Editing a minibinder against an ABC transporter ATPase

The target was an ABC transporter ATPase from Sphingobacteriaceae, or possibly one domain of it.

Target sequence: MHQFSETSRVWIFQADRELSPDEIKWAFPKLQGFINEWKAHGHALAAHTEIRYNRFIIVMVDEDNAAASGCSIDSLHRFMQEVEKALNVRLFDRLNIAYKENGKVVSVGHTAFEELLRSGRVTASTIVFNNLAATKKALDEDWEIPLVQSWHAQFFQ

Starting binder sequence: GLSLAQQRERLRRLDPTMRLLTDEQMNEFIDTAEAWKEAKGNKKRREEAVARMDEIIEEAKEAQ

Here is the predicted structure of the unmutated complex.
């Protein structure tokens, strides 16, 4: 099952809202189709995609055989922009902060998250998502982390 | 390196709820957050650390 090395390269695209079952049924075959044809310098990339929490689109490349190129990454971003348009969702909003609340994943903008901290609705122990995780190892071990241990903490001090 | 006093002050700026904690509760919170970091790769120990951090906050709130 775990065919991808720990150093496999990862991209995480966080939707600014939860995707519906119908939206996932539409999106996932297109994601699979994209990675099946995805190449760098004429070589097929060993890639995987999944959707977590009906919100995060994850793309992974095991670069042992062929590494993603600048052009490969550009095509991934263009594909994700088409997904954005088709679903009317933002996938590149770095100010949208996702966190766990009562067993669910929700997200708000930076200013709204700041207010949740001030009210005590979220705390230093609240689990947030480190979307800067760029390897399989970081995704597996350091993606879901308490706020106090996250880079997000630097913006609220 | 931050000193423990500096870590407490940083945490109070991050999360206003920390003002409810005694220095002793704060020190335990900081130690528990470090234990979370040290438990890399151990999902159960990390879940226990987050649960303990939540408990410390709830105990401080209930003491009000």
């Amino acid at each position: 099952m775990h065919q991808f090395s720990e150093t496999s390269r990862v991209w995480i695209f966080q939707a600014d809202r939860e995707l519906s079952p119908d939206e996932i049924k539409w999106a996932f075959p297109k994601l699979q189709g994209f990675i099946n044809e995805w190449k760098a310098h004429g070589h097929a990339l060993a890639a995987h995609t999944e959707i977590r929490y009906n919100r995060f689109i994850i793309v992974m490349v095991d670069e042992d055989n062929a590494a993603a190129s600048g052009c490969s990454i550009d095509s991934l971003h263009r594909f994700m922009q088409e997904v954005e348009k088709a679903l009317n969702v933002r996938l590149f909003d770095r100010l949208n902060i996702a966190y766990k609340e009562n067993g669910k994943v929700v997200s708000v903008g930076h200013t709204a998250f700041e207010e949740l901290l001030r009210s005590g609705r979220v705390t230093a122990s609240t689990i947030v998502f480190n979307n800067l995780a760029a390897t399989k190892k970081a995704l597996d071990e350091d993606w879901e982390i308490p706020l106090v241990q996250s880079w997000h903490a630097q913006f609220f001090q | 390196g931050l000193s423990l006093a500096q870590q407490r002050e940083r945490l109070r700026r991050l999360d206003p709820t920390m003002r409810l904690l005694t220095d002793e509760q704060m020190n335990e919170f900081i130690d528990t957050a470090e234990a979370w970091k040290e438990a890399k790769g151990n999902k159960k120990r990390r879940e226990e650390a987050v649960a303990r951090m939540d408990e410390i906050i709830e105990e401080a709130k209930e003491a009000q």

Every structure and effect described here was computed, and none was measured.

The first trial made the edits K40R and M53Q in the starting binder. K40 lay against the target's E141 and formed a salt bridge with D142, while M53 rested on the target's S125 and P146. Predicted binding fell sharply, and the variant could not be placed reliably. Arginine may have altered the charge pair's geometry, or polar glutamine may have been a poor cover for the proline ring.

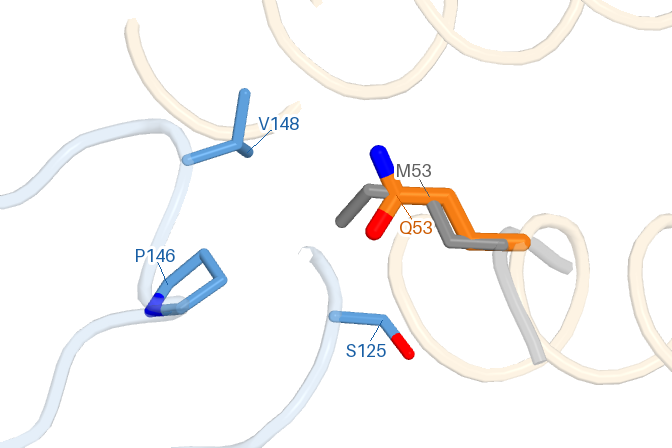
M53Q on the earlier pose near target S125, P146 and V148, with the old side chain gray, the new one orange and target residues blue. These views use one predicted model apiece and draw its polar contacts as dashes; the discussion ignores those that don't recur across predictions.

Trial 2 combined R10S, D15K and E34H. R10 touched the target's Q157, and E34 grazed its Q149. D15, in a loop, met target T123 and A124 and hydrogen-bonded to the A124 backbone. The modelled interaction became much weaker, with no dependable pose. Lysine probably could not reproduce the aspartate's hydrogen bond, though the other edits may also have mattered.

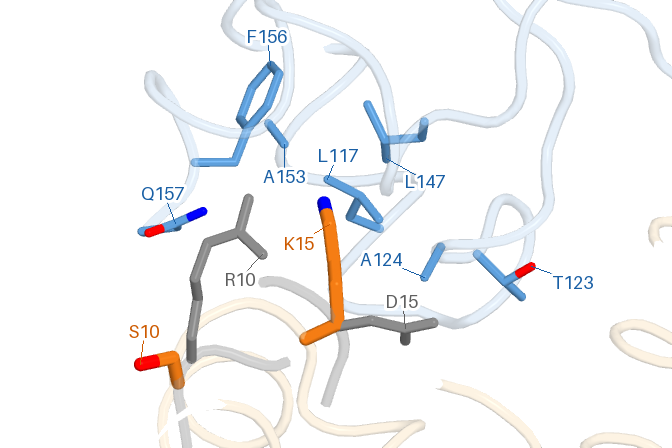
D15K and R10S on the earlier pose near target T123, A124 and Q157.

Trial 3 introduced L11I, D15L and K61R. L11 rested on the target's V148, D15 held its bond to A124, and K61 only brushed target G120. The set was predicted to diminish binding greatly. I11 kept V148, L15 reached target L117, A124 and L147, and R61 bonded to the G120 backbone. However, the bond to A124 disappeared, and binder L14 lost L147 and V148. The new packing may not have repaid those losses.

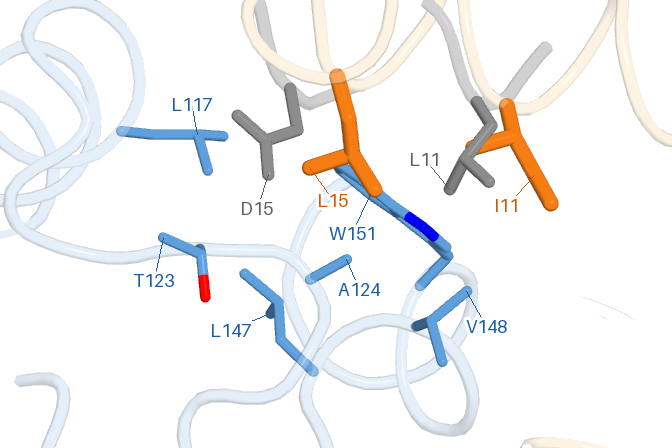
D15L and L11I beside target L117, A124, L147 and V148.

Trial 4 paired A33N with V50A, both in helices. A33 made a backbone hydrogen bond with the target's Q149, and V50 sat against its I127. The modelled interaction grew stronger, and this design became the incumbent. N33 kept the backbone bond and added a second to Q149, which binder K37 now also touched, while A50 scarcely reached the target. The pairing of two amide side chains was the likelier source of the gain, although neither edit was tested alone.

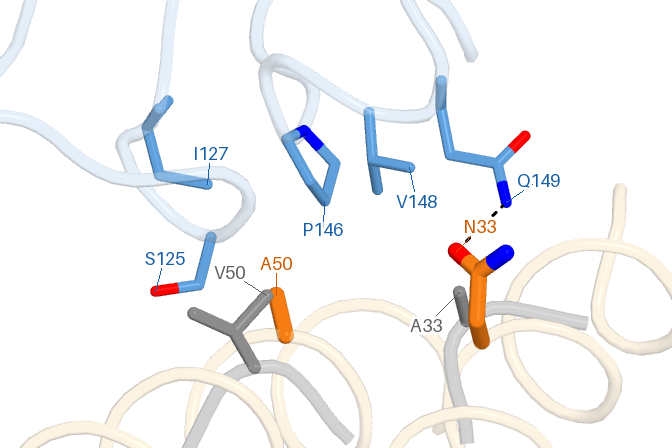
A33N and V50A near target I127, P146 and Q149.

In trial 5 the edits were L14Y and A50N. L14, in the first helix, nestled against the target's A124, V148 and A153, whereas A50 skimmed its I127 and P146. A large loss of binding was predicted, and no credible pose emerged. Tyrosine may have crowded the leucine's site, and asparagine would have brought a polar group to a nonpolar surface.

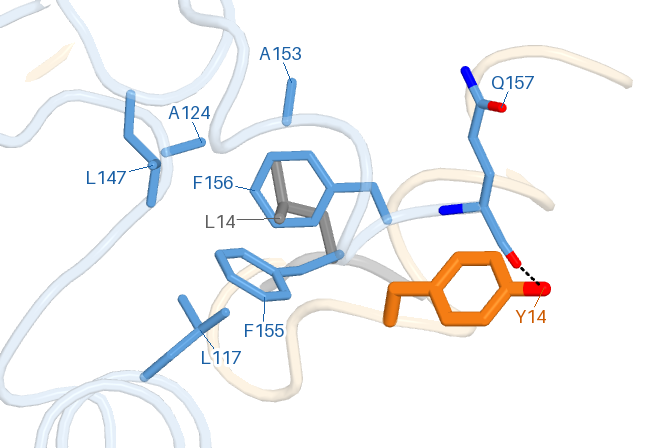
L14Y near target A124, L147 and A153.

Trial 6 took L14Y with K61S. L14 had the same partners, and K61 by now hydrogen-bonded to the backbone of the target's G120. Again the modelled interaction weakened greatly, leaving the placement uncertain. The shared tyrosine was the natural suspect, but serine was also probably too short to reach G120.

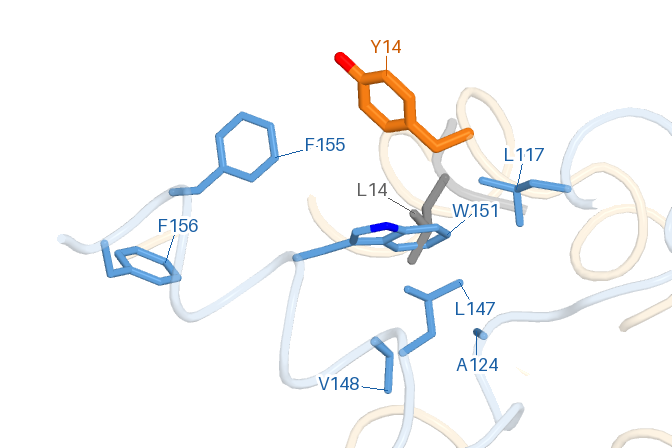
L14Y near target L117, A124, L147 and V148.

Trial 7 brought together R13Y, K37E and G41A. K37 leaned on the target's Q149, while R13 only grazed target F156 and Q157, and G41 grazed E141. Binding was predicted to diminish steeply. The binder took a different pose, in which none of the new residues held a steady contact. Glutamate may have been unwelcome near the target's acidic E141 and D142, or alanine may have strained the binder's loop, but the contacts did not settle the cause.

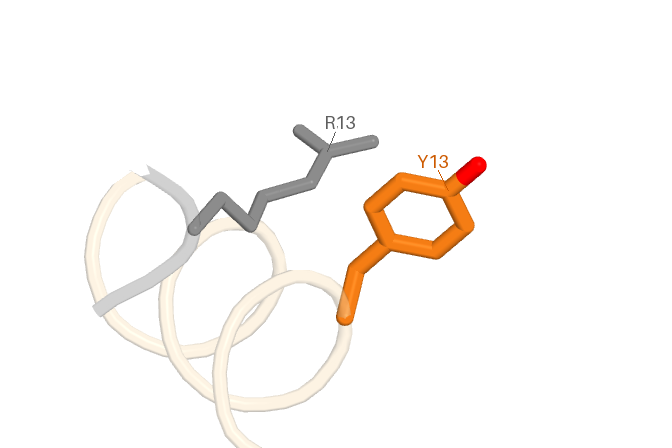
R13Y with the old binder laid onto the new pose and no target residue close enough to draw.

Trial 8 tested K37R and K40N, replacing the lysine on the target's Q149 and the lysine paired with its D142. The modelled interaction got weaker. R37 made only glancing contact with Q149, and N40 hardly reached target E141 or D142. A short, neutral asparagine cannot form a salt bridge, which plausibly explained the decline.

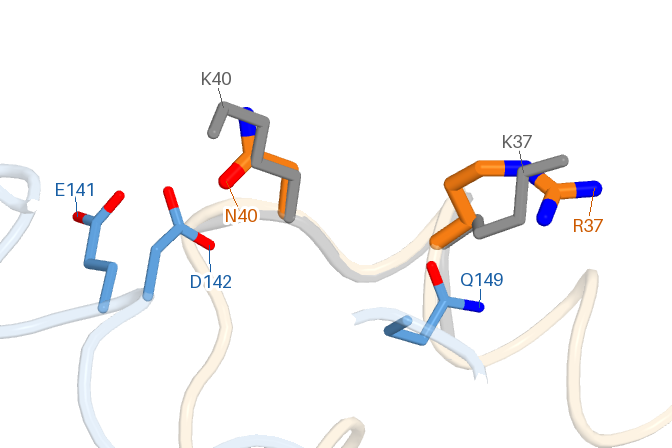
K40N and K37R beside target E141, D142 and Q149.

Trial 9 made the edits D15F and D54S. D15 was bonded to the backbone of the target's A124, and D54 to its S125. The pair was predicted to boost binding and was carried forward in a new incumbent. F15 spread across target L117, A124, L147 and V148, while S54 barely met S125. Binder T17 gained target G120 and T123, and binder L11 and L14 withdrew from V148. The broad ring probably covered enough of this hydrophobic patch to repay the lost hydrogen bond, as the smaller leucine in trial 3 may not have.

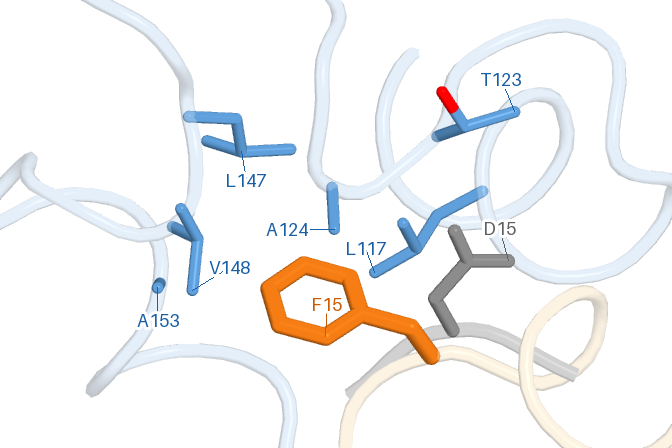
D15F among target L117, A124, L147 and V148.

Trial 10 combined L14H, W36T and M53W. L14 now touched the target's Q157, W36 lay across its I145, P146 and Q149, and M53 rested on P146. Predicted binding dropped a long way. H14 met target F156, W53 covered S125 and P146, and T36 offered only a hydrogen bond to Q149. Binder K40 also lost its salt bridge. Removing the large indole at 36 was a likely cause, and adding one at 53 apparently did not compensate.

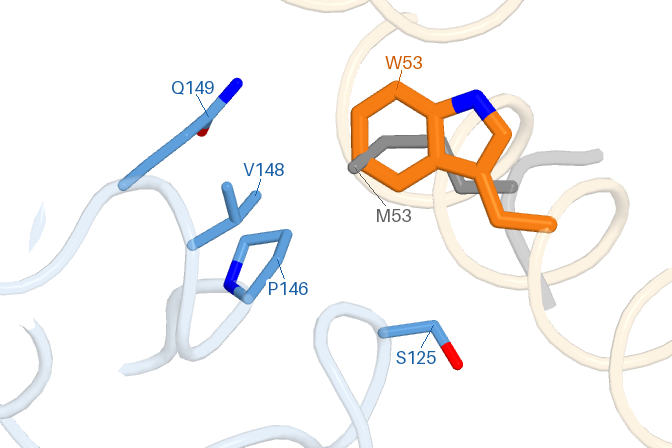
M53W near target S125, P146, V148 and Q149.

Trial 11 consisted of K40R, R46K and I57P. K40 and R46 both formed salt bridges with the target's D142, R46 also bonded to the E141 backbone, and I57 touched target T123. The modelled interaction was far weaker, and no pose could be trusted. The charges were preserved, but lysine and arginine differ in reach and bonding geometry. Proline could equally have disrupted the binder's fourth helix.

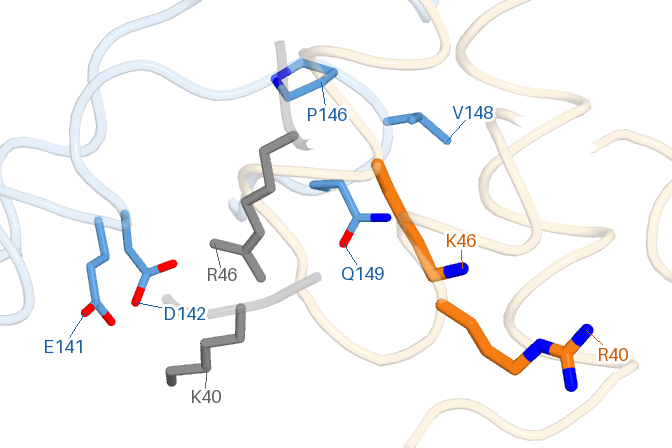
R46K and K40R on the earlier pose near target E141 and D142.

Trial 12 introduced L14M, M18F and N33L. L14 touched the target's Q157, M18 brushed its A124, and N33 hydrogen-bonded to its Q149. Predicted binding was essentially unchanged, and the incumbent stayed. M14 made only faint contacts, F18 settled on A124, and L33 lay against target V148 and Q149. The added packing may simply have balanced the lost hydrogen bonding.

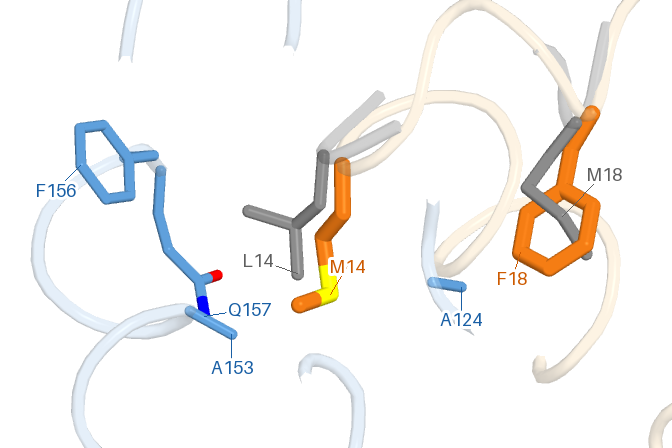
L14M and M18F near target A124, A153 and Q157.

Trial 13 joined L14M and N33L to A50V. L14 and N33 still met the target's Q157 and Q149, and A50 barely reached its I127 and P146. This combination strengthened the modelled interaction and became the incumbent. M14 packed against target A153 and Q157, L33 against V148 and Q149, and V50 against I127, while binder S54 gained a hydrogen bond to S125. The comparison with trial 12 suggested that restoring valine helped, that F18 had been a burden, or both. The gain in trial 4 may thus have come despite the loss of V50.

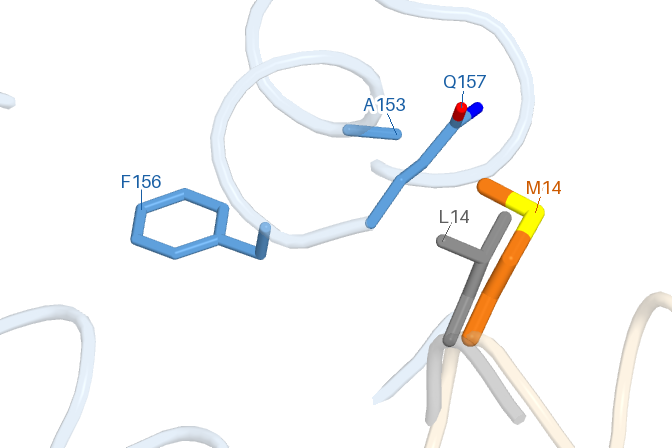
L14M beside target A153, F156 and Q157.

Trial 14 made the edits M14I and S54Y, at residues that respectively touched the target's A153 and Q157 and bonded to its S125. They were predicted to diminish binding severely. The pose shifted, I14 had no stable partner, and binder L33 left Q149. Y54 lay against target R94, L132 and W151 and bonded to H152. Tyrosine may have been too large for a site that had accepted aspartate and serine, and its new contacts did not rescue the design.

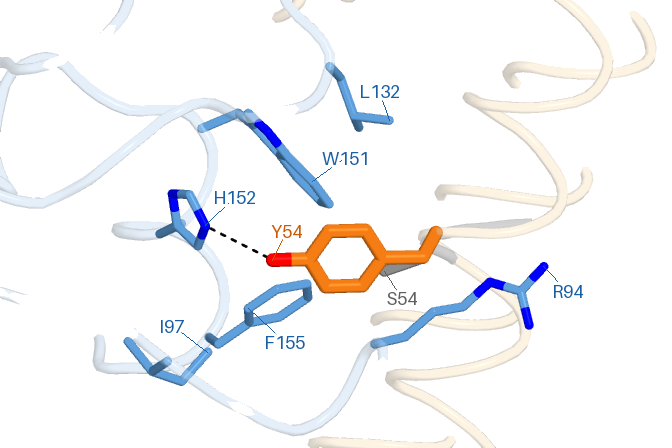
S54Y near target R94, L132, W151 and H152, with the old binder laid onto the new pose.

Trial 15 comprised P16E, L33Y and W36Y. P16 rested on the target's R118, L33 on its V148 and Q149, and W36 on I145, P146 and Q149. The modelled interaction weakened drastically, and the binder had no well-defined position. Glutamate might have paired with R118, but it removed proline's rigidity at the start of a helix. The tyrosines also brought hydroxyls toward a largely nonpolar surface, so the cause could not be assigned.

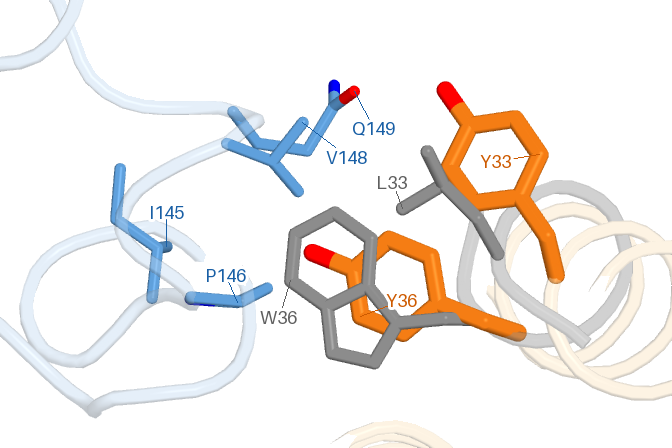
L33Y and W36Y on the earlier pose near target I145, P146, V148 and Q149.

Trial 16 paired L33F with K37I. Both old residues touched the target's Q149, and L33 also touched V148. The prediction showed no real change in binding, so the incumbent was retained. F33 kept both partners, I37 barely reached Q149, and binder M14 and F15 picked up target W151 as M14 left A153 and Q157. Position 33 evidently had room for a ring, which suggested that bulk there did not by itself explain trial 15.

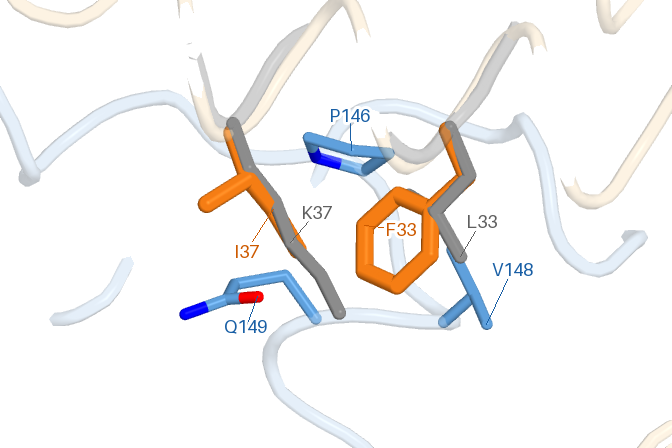
L33F and K37I beside target P146, V148 and Q149.

Trial 17 tested F15L and W36I. F15 covered the target's L117, A124, L147 and V148, and W36 covered its I145, P146 and Q149. A steep fall in binding was predicted, with no reliable pose. Both replacements were hydrophobic, but they probably lacked the breadth of the rings they displaced.

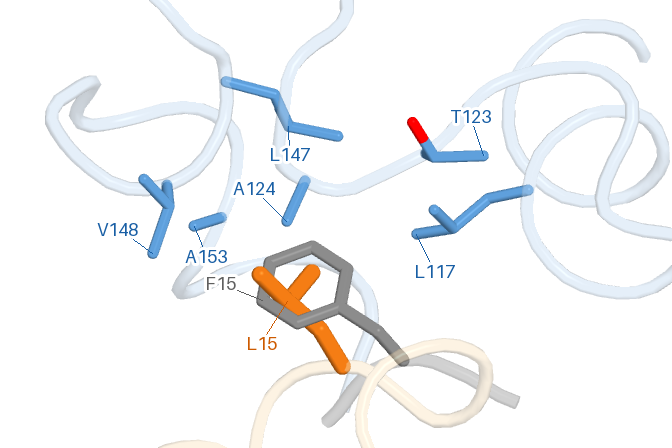
F15L near target L117, A124, L147 and V148.

Trial 18 combined F15V, at the same patch, with K61M, at the lysine bonded to the backbone of the target's G120. The modelled interaction became much weaker. V15 retained only target A124, M61 merely grazed G120, and binder T17 lost G120 and T123. Valine seemed too small to span the patch, and methionine had no amine to donate the hydrogen bond.

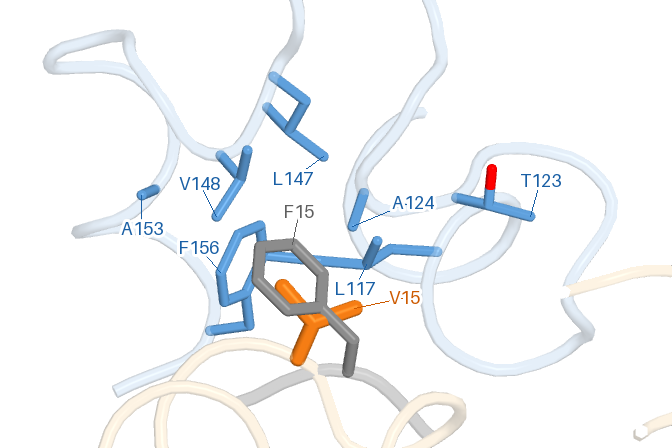
F15V near target L117, A124, L147 and V148.

The best design overall came from trial 13. It differed from the start by L14M, D15F, A33L and D54S, had a confidently modelled interface, and was predicted to bind far more strongly.

Final binder sequence: GLSLAQQRERLRRMFPTMRLLTDEQMNEFIDTLEAWKEAKGNKKRREEAVARMSEIIEEAKEAQ

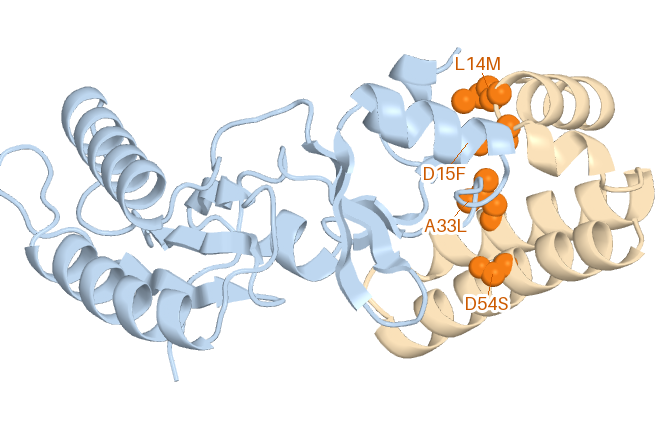
The final complex, with the target pale blue, the binder pale orange and side chains that differ from the start as orange spheres.

The predictions favored two broad aromatic anchors on the binder: F15 over the target's L117, A124, L147 and V148, and W36 over its I145, P146 and Q149. Around them they favored moderate nonpolar side chains, with methionine at 14 near target A153, leucine or phenylalanine at 33 on V148 and Q149, valine at 50 on I127, and methionine at 53 on P146. The preferred polar contacts joined binder K40 and R46 to target D142, a small S54 to S125, and K61 to the G120 backbone.

The predictions disfavored aliphatic replacements for either anchor, any substitution tried at W36 or K40, tyrosine at 14 or 54, and proline within the fourth helix. Because every trial changed several residues at once, these preferences were inferred from combinations, and no single edit was shown to be responsible.